# Mutating an antibody Fv against a bacterial glutathione S-transferase

The target is a bacterial glutathione S-transferase.

Target sequence: MAPASDTTLRIEDAVNDLCPWSGKPIVPEALTLYNGAVVGFCDAACRDKFARAVASFEDALRARRVANAGLHQ

Starting Fv, numbered sequentially along each chain: VH: QVQLKESGPGLVQPSQTLSLTCTVSGFSLTSYGVNWVRQATGRGLEWMGGVFRGGFIGYNSALKSRLTITRDTSKSQVFLKMHSLQSEDTATYYCARTSIYSPRYRLAMEAWGQGTTVTVSS VL: DIQMTQSPASLSASLGETVTIECRASEDIGKYLAWYQQKPGKSPQLLIYNAKYLETGVPSRFSGSGSGTQYSLKINSLQSEDVASYFCQHSYMVPWTFGGGTKLELK

Folding the sequences together gives this model.
Amino acid sequence: MAPASDTTLRIEDAVNDLCPWSGKPIVPEALTLYNGAVVGFCDAACRDKFARAVASFEDALRARRVANAGLHQ
Amino acid sequence: QVQLKESGPGLVQPSQTLSLTCTVSGFSLTSYGVNWVRQATGRGLEWMGGVFRGGFIGYNSALKSRLTITRDTSKSQVFLKMHSLQSEDTATYYCARTSIYSPRYRLAMEAWGQGTTVTVSS
Amino acid sequence: DIQMTQSPASLSASLGETVTIECRASEDIGKYLAWYQQKPGKSPQLLIYNAKYLETGVPSRFSGSGSGTQYSLKINSLQSEDVASYFCQHSYMVPWTFGGGTKLELK
């Protein structure tokens, strides 16, 4: 199996047709990965808004795990 | 080949609930959206709503308070349930597949069922 | 919601004529516009998607144009089989809406 030299996310592989923020069609320029799946947005601003929200929740989950580990020390 | 077929009661009484089924073949509901469109005799087309990839559901603003669209991807079926029927709901009801194929972004209704006529009798 | 205004509501024309149907959106729809043909007693059929691209099997005498809020469908050299109602529809955002339709008849 040859390694991929460049992996471009494809709109055909997206799990969704419509941007969850705006209800507009997704575009190839605003795709990203989430949990290993291709997800799409209507523009880069909506994609980046999603990425910031994910990062915020990841930070909160990490902080919660640290707090729980401290309780068992 | 791609086919869609609407089924349900032809006659319903006012204030009752309409239940329609769109049975599809030749494509997967996980890869394509399906819309419901209706047309009263001699009148224009009205988009009622649709279910899209990922299970996103959109509704016509005027109908959404009494309309539910669901699907069963394993049975290749999309369902329409609409409450509180009135005579104005007498129409032919169509289901239609949305095209999602690149490169040109065809979010358009490319394949249509034959339609099913629903009469709301007083 | 985006309103689609279609004109004229009805149109009579002779074989061989060129006809134009107009469709105006209440806001910019980014060429996410489709045209449908509905012959008497039949289901609608897609003619044009993304404002200007012909669906497979559609004769080249049909063409679409426009951008922003203003779109047109043109039928060159009208044939008898073109007697139908025509509808524009946007897919720019949910909810989707159709224009009011244009009924085309022969003189």

All structures and binding outcomes are computed from modeled complexes rather than measured.

## Candidate 1

Light-chain Y32E and Y92L decrease predicted affinity relative to the starting Fv, which remains the working design. Y32 in CDR-L1 rests against target P25, while Y92 in CDR-L3 packs against and hydrogen-bonds to target K24. The mutant cannot be placed reliably, so the loss of these aromatic contacts is only a plausible cause.

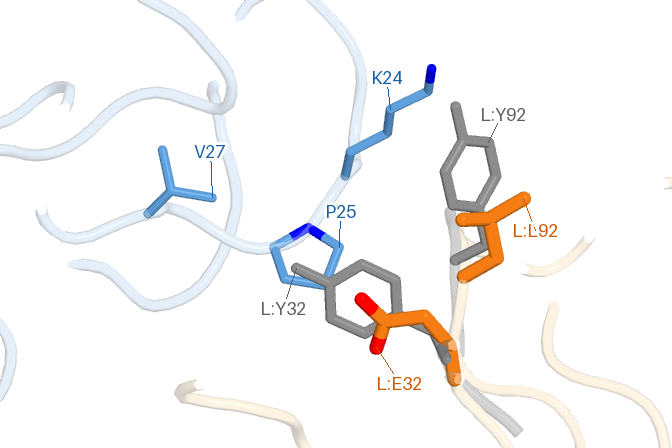
Light-chain Y92L and Y32E with target K24, P25 and V27, showing old side chains in gray, new ones in orange and target residues in blue. Throughout, dashed lines are the polar contacts of just the one model drawn; the text follows the consensus of the predictions, so the two can differ.

## Candidate 2

For heavy-chain I100R with light-chain V94Y, the predicted outcome is a loss of binding. I100 in CDR-H3 only grazes target D17, whereas V94 in CDR-L3 forms a backbone hydrogen bond with target G23. A bulky tyrosine might disturb that close approach, but the modeled complex is too uncertain to tell.

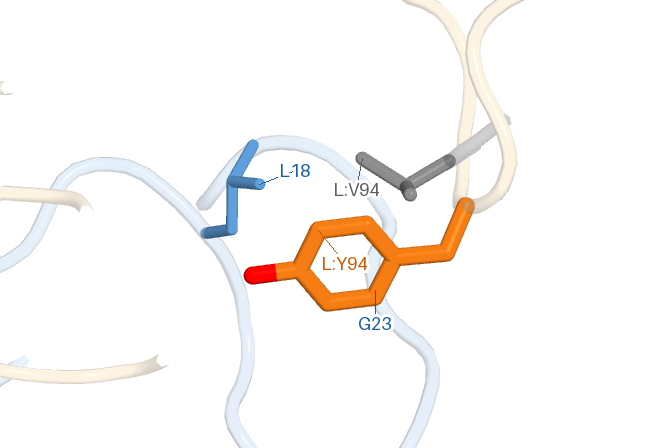
Light-chain V94Y with target L18 and G23.

## Candidate 3

Heavy-chain G33M and Y105G amount to a large downgrade in predicted binding. G33 in CDR-H1 lies at the edge of target D17, and Y105 in CDR-H3 contacts target I11 and P28. No dependable pose emerges; methionine may crowd the interface, or glycine may loosen CDR-H3.

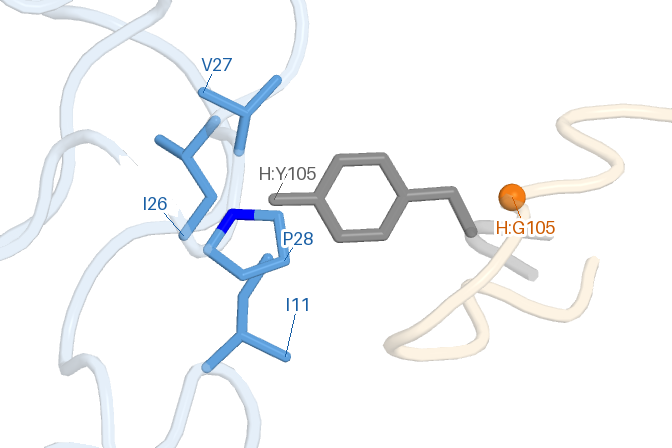
Heavy-chain Y105G with target I11, I26, V27 and P28.

## Candidate 4

With heavy-chain R53K and F56Y, both in CDR-H2, the predicted binding outlook is positive, and both mutations enter the working design. K53 keeps arginine's hydrogen bonds to the backbone of target E12 and A14 and adds contact with V15, but gives up the N16 hydrogen bond and the D17 salt bridge. Y56 retains target L18 and also reaches G23.

Elsewhere, heavy-chain S102 gains a hydrogen bond to target E12, and heavy-chain L107 meets target L18. The broader contact may outweigh the lost salt bridge.

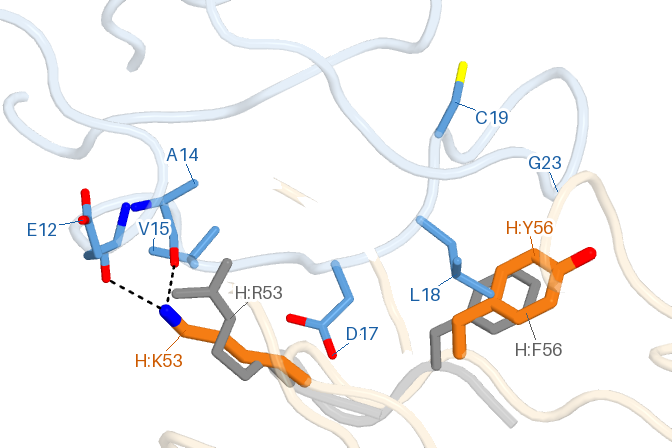
Heavy-chain R53K and F56Y with target E12, A14, V15, D17, L18 and G23.

## Candidate 5

The variant carrying light-chain S91R and Y92D is predicted to associate far less readily than the working design. S91 only brushes target P25, but Y92 both packs and hydrogen-bonds at target K24. Aspartate could complement lysine's charge, yet lacks the ring's packing surface. Without a reliable pose, the cause remains open.

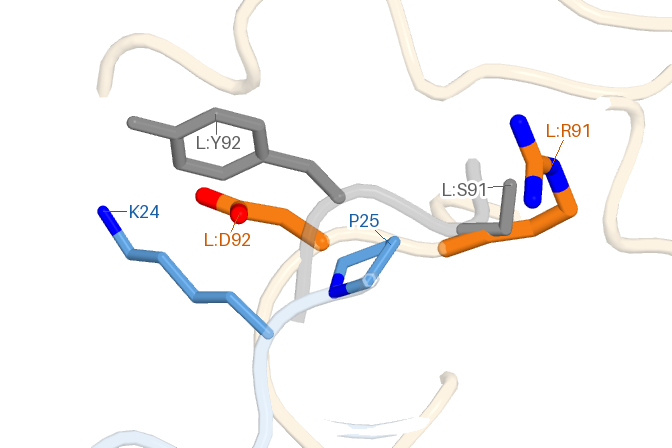
Light-chain Y92D and S91R with target K24 and P25.

## Candidate 6

Heavy-chain K53N and Y56L, with light-chain S91I and V94Y, sharply decrease predicted affinity. The heavy-chain mutations shorten side chains that reach target E12, A14, L18 and G23, while the light-chain mutations add bulk near target P25 and G23. Either could spoil the fit, but the new contacts cannot be assigned with confidence.

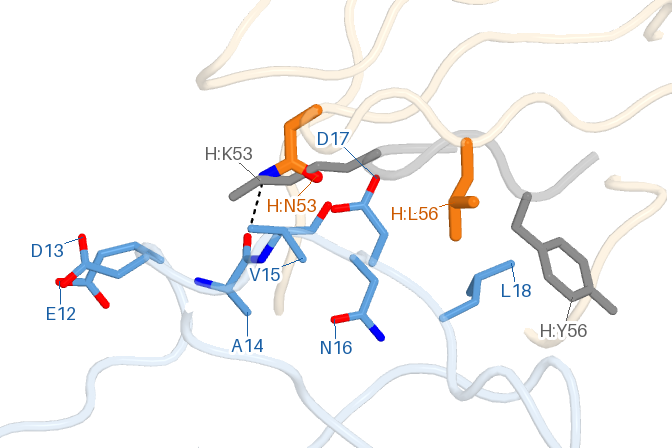
Heavy-chain K53N and Y56L with target E12 through L18.

## Candidate 7

For heavy-chain Y101L and Y105R, the predicted outcome is improved binding, and both are carried forward. Y101 has no stable target contact, whereas L101 settles against target I11, D17 and I26. R105 gives up tyrosine's contacts with target I11 and P28, and heavy-chain K53 loses some interactions, including its bond to target E12. The gain probably reflects branched leucine fitting against the hydrophobic isoleucines, although neither mutation is tested alone.

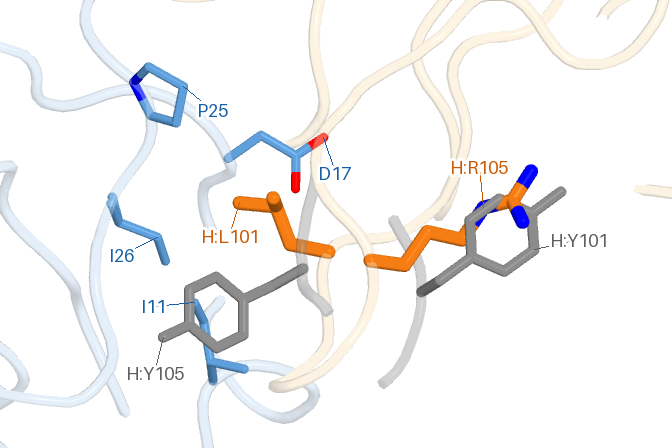
Heavy-chain Y105R and Y101L with target I11, D17, P25 and I26, the old binder overlaid on the new pose.

## Candidate 8

Heavy-chain K53R and L101Y, both reversions, are a large downgrade in predicted binding. R53 recovers the salt bridge with target D17 but loses the A14 hydrogen bond and V15 contact. Y101 touches target I11 and P25, leaving D17 and I26. The salt bridge apparently cannot compensate for these losses.

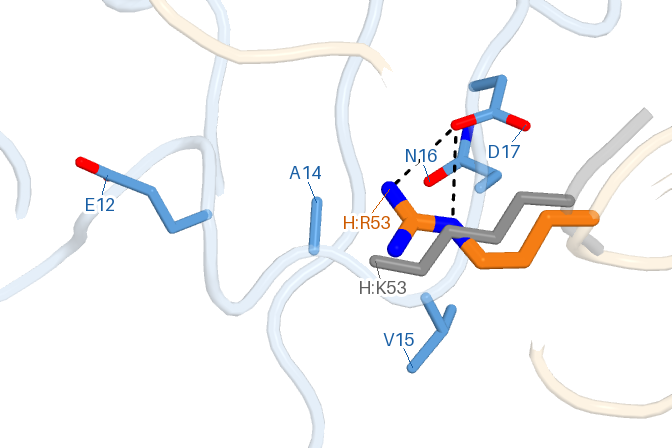
Heavy-chain K53R with target E12 and A14 through D17.

## Candidate 9

With heavy-chain T98V and I100R plus light-chain M93V and V94T, the predicted binding outlook is positive, and all four join the working design. R100 hydrogen-bonds to the backbone of target E12, whereas I100 has no persistent contact. Position 98 stays off the target.

Light-chain V93 preserves packing against target K24, and T94 keeps the backbone bond to target G23. Heavy-chain Y56 loses a contact with target P20. Arginine's long reach is a plausible contributor to the gain, but its effect is not isolated.

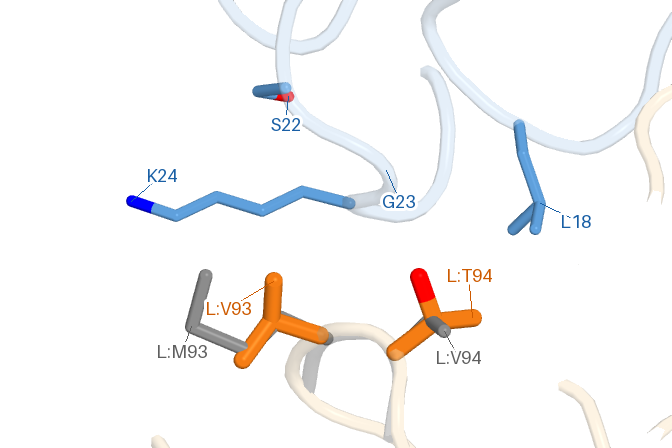
Light-chain M93V and V94T with target L18, S22, G23 and K24.

## Candidate 10

The variant combining heavy-chain F52G and Y56L with light-chain Y92I and T94S is predicted to bind far less readily than the working design. G52 retains little contact with target L18, L56 no longer reaches target G23, and I92 loses the hydrogen bond to target K24. Backbone pairing with target V15, D17 and G23 also disappears, suggesting that the larger side chains help hold the loops in register.

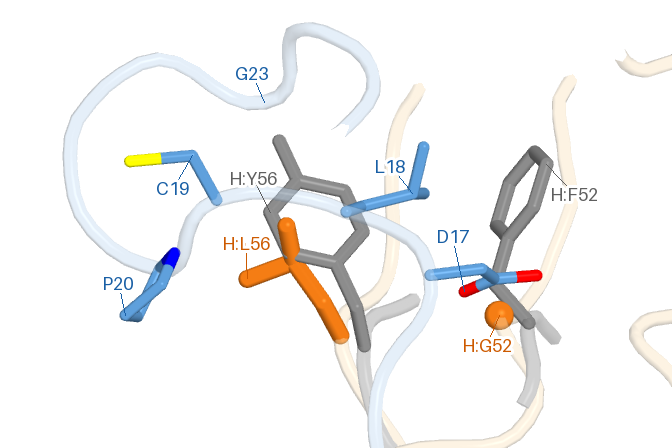
Heavy-chain Y56L and F52G with target D17 through P20 and G23.

## Candidate 11

Heavy-chain F52I and L101R greatly decrease predicted affinity. F52 normally lies against target L18, and L101 against target I11, D17 and I26. The mutant has no trustworthy pose, but burying a charge beside the isoleucines could be costly even with D17 nearby.

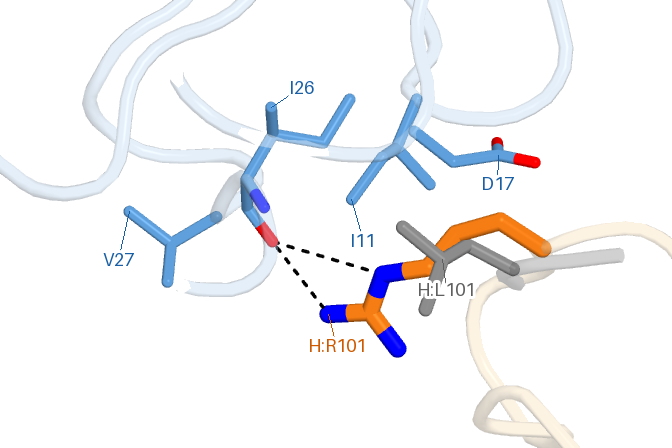
Heavy-chain L101R with target I11, D17, I26 and V27.

## Candidate 12

For heavy-chain L101F and L107F with light-chain Y92W and T94L, the predicted outcome is a large loss of binding. F101 exchanges target I26 for P25 and adds a backbone hydrogen bond to D17, while F107 extends from target D17 to L18 and P25. However, W92 and L94 lose the hydrogen bonds to target K24 and G23. Added hydrophobic bulk seems a poor substitute for these specific contacts.

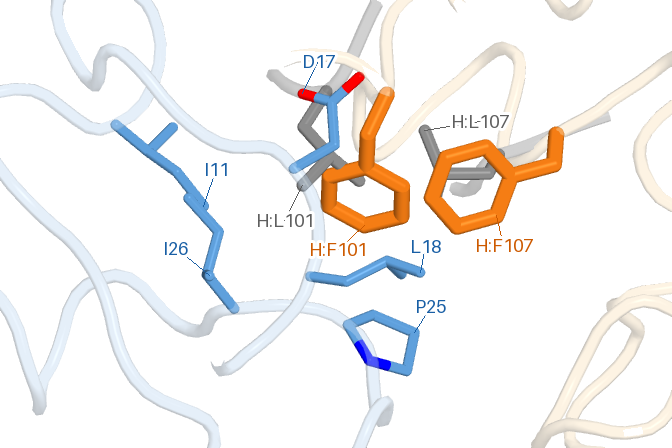
Heavy-chain L101F and L107F with target I11, D17, L18, P25 and I26.

## Candidate 13

Heavy-chain Y56V and light-chain S91Y represent a major downgrade in expected binding. V56 loses tyrosine's contacts with target L18 and G23, presumably because it is too short. Y91, like serine, only skims target P25, so its larger ring adds little interface.

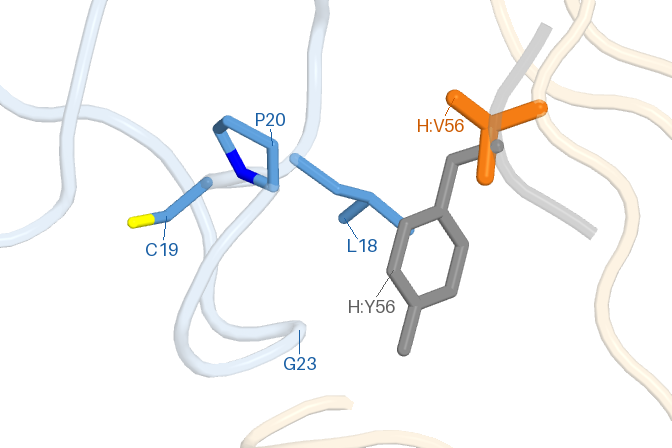
Heavy-chain Y56V with target L18, C19, P20 and G23.

## Candidate 14

With heavy-chain F52Y and light-chain T94P, the predicted binding outlook is strongly negative. Y52 still meets target L18. P94 touches target G23 but loses the backbone hydrogen bond, consistent with proline's lack of an amide hydrogen. Light-chain Y32 also leaves target P25, and new packing by heavy-chain L107 and light-chain W96 apparently fails to compensate.

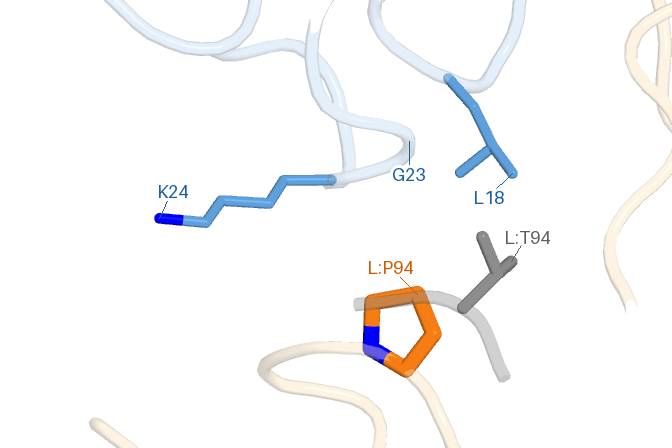
Light-chain T94P with target L18, G23 and K24.

## Candidate 15

The light-chain S91F and Y92Q variant is predicted to associate much less readily than the working design. F91 remains marginal at target P25, and Q92, though polar, does not reproduce tyrosine's hydrogen bond or packing at target K24. Backbone bonds from heavy-chain K53 to target D17 and light-chain T94 to target G23 also vanish, suggesting a wider shift in fit.

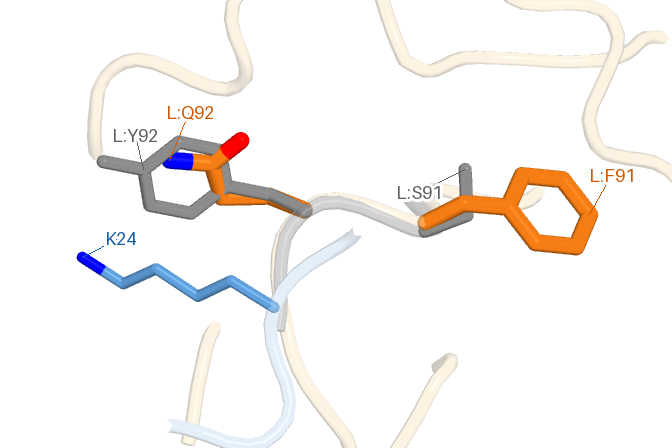
Light-chain Y92Q and S91F with target K24.

## Candidate 16

Heavy-chain K53N, G54N and P103Y, with light-chain Y92K, sharply lower predicted affinity. N53 hydrogen-bonds to target V15 and D17 but loses A14, while N54 trades the backbone bond with target V15 for contact with N16. Position 103 stays peripheral. K92 loses tyrosine's hold on target K24, possibly aided by charge repulsion. A new salt bridge between heavy-chain R100 and target D17 does not rescue the combination.

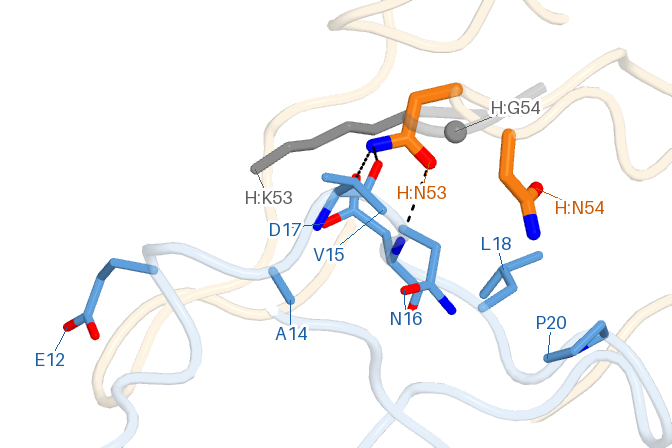
Heavy-chain K53N and G54N with target E12, A14 through L18, and P20.

## Candidate 17

For heavy-chain F52Y and L101N, the computed outcome is weaker binding. Y52 keeps target L18. N101 forms hydrogen bonds with target D17 and the I26 backbone but gives up packing against I11 and I26, and light-chain T94 loses its bond to target G23. Nonpolar packing may suit position 101 better than polar bonding, though F52Y could also contribute.

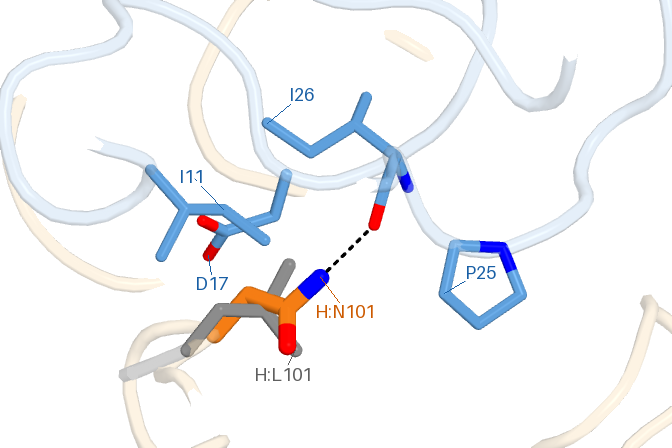
Heavy-chain L101N with target I11, D17, P25 and I26.

## Candidate 18

Heavy-chain F52Y and S102G are a downgrade in predicted binding, leaving the working design unchanged. Y52 maintains contact with target L18, and G102 loses only a faint contact with target E12. These small differences do not explain the result.

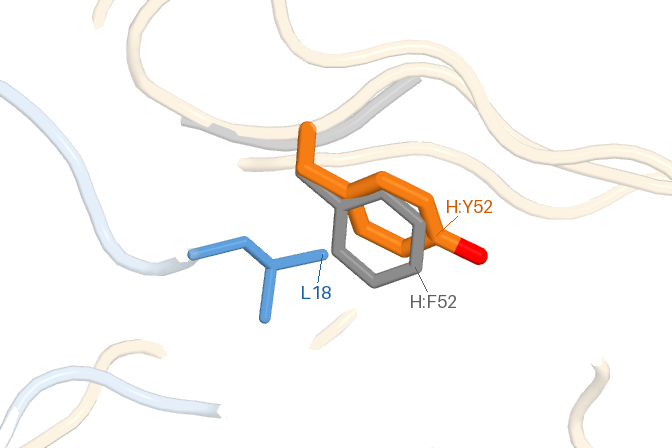
Heavy-chain F52Y with target L18.

## Final design

Candidate 9 is the best design overall, with predicted binding far better than that of the starting Fv and a moderately confident modeled interface. It carries heavy-chain R53K, F56Y, T98V, I100R, Y101L and Y105R, with light-chain M93V and V94T.

Final sequence: VH: QVQLKESGPGLVQPSQTLSLTCTVSGFSLTSYGVNWVRQATGRGLEWMGGVFKGGYIGYNSALKSRLTITRDTSKSQVFLKMHSLQSEDTATYYCARVSRLSPRRRLAMEAWGQGTTVTVSS VL: DIQMTQSPASLSASLGETVTIECRASEDIGKYLAWYQQKPGKSPQLLIYNAKYLETGVPSRFSGSGSGTQYSLKINSLQSEDVASYFCQHSYVTPWTFGGGTKLELK

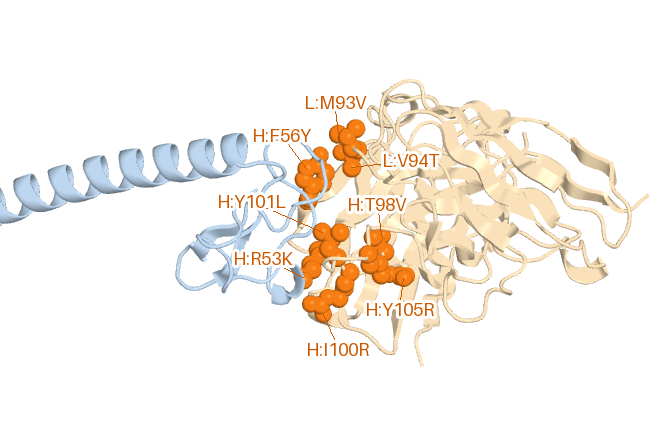
The final complex, with the target in pale blue, the binder in pale orange and side chains that differ from the start as orange spheres.

## What the target wants from a binder

The predictions favor backbone hydrogen bonds to the target, supported by well-fitted hydrophobic packing. Because every candidate combines mutations, preferences at single positions are inferences.

In the heavy chain, they favor aromatic F52 and Y56 against target L18, with K53 and G54 bonding to the backbone of target A14, V15 and D17. In CDR-H3, they favor a long hydrogen-bond donor, R100, reaching target E12, and a medium-sized aliphatic residue, L101, against target I11 and I26.

In the light chain, they favor Y32 against target P25, Y92 and V93 at target K24, and a small β-branched threonine or valine at 94 that preserves the backbone bond to target G23.

The predictions disfavor combinations that replace light-chain Y92, enlarge light-chain S91, or put serine, proline or a bulky residue at light-chain 94. They also disfavor those that replace heavy-chain F52, remove the ring at heavy-chain 56, or make heavy-chain 101 aromatic, polar or charged. A salt bridge to target D17 does not appear worth the loss of these contacts.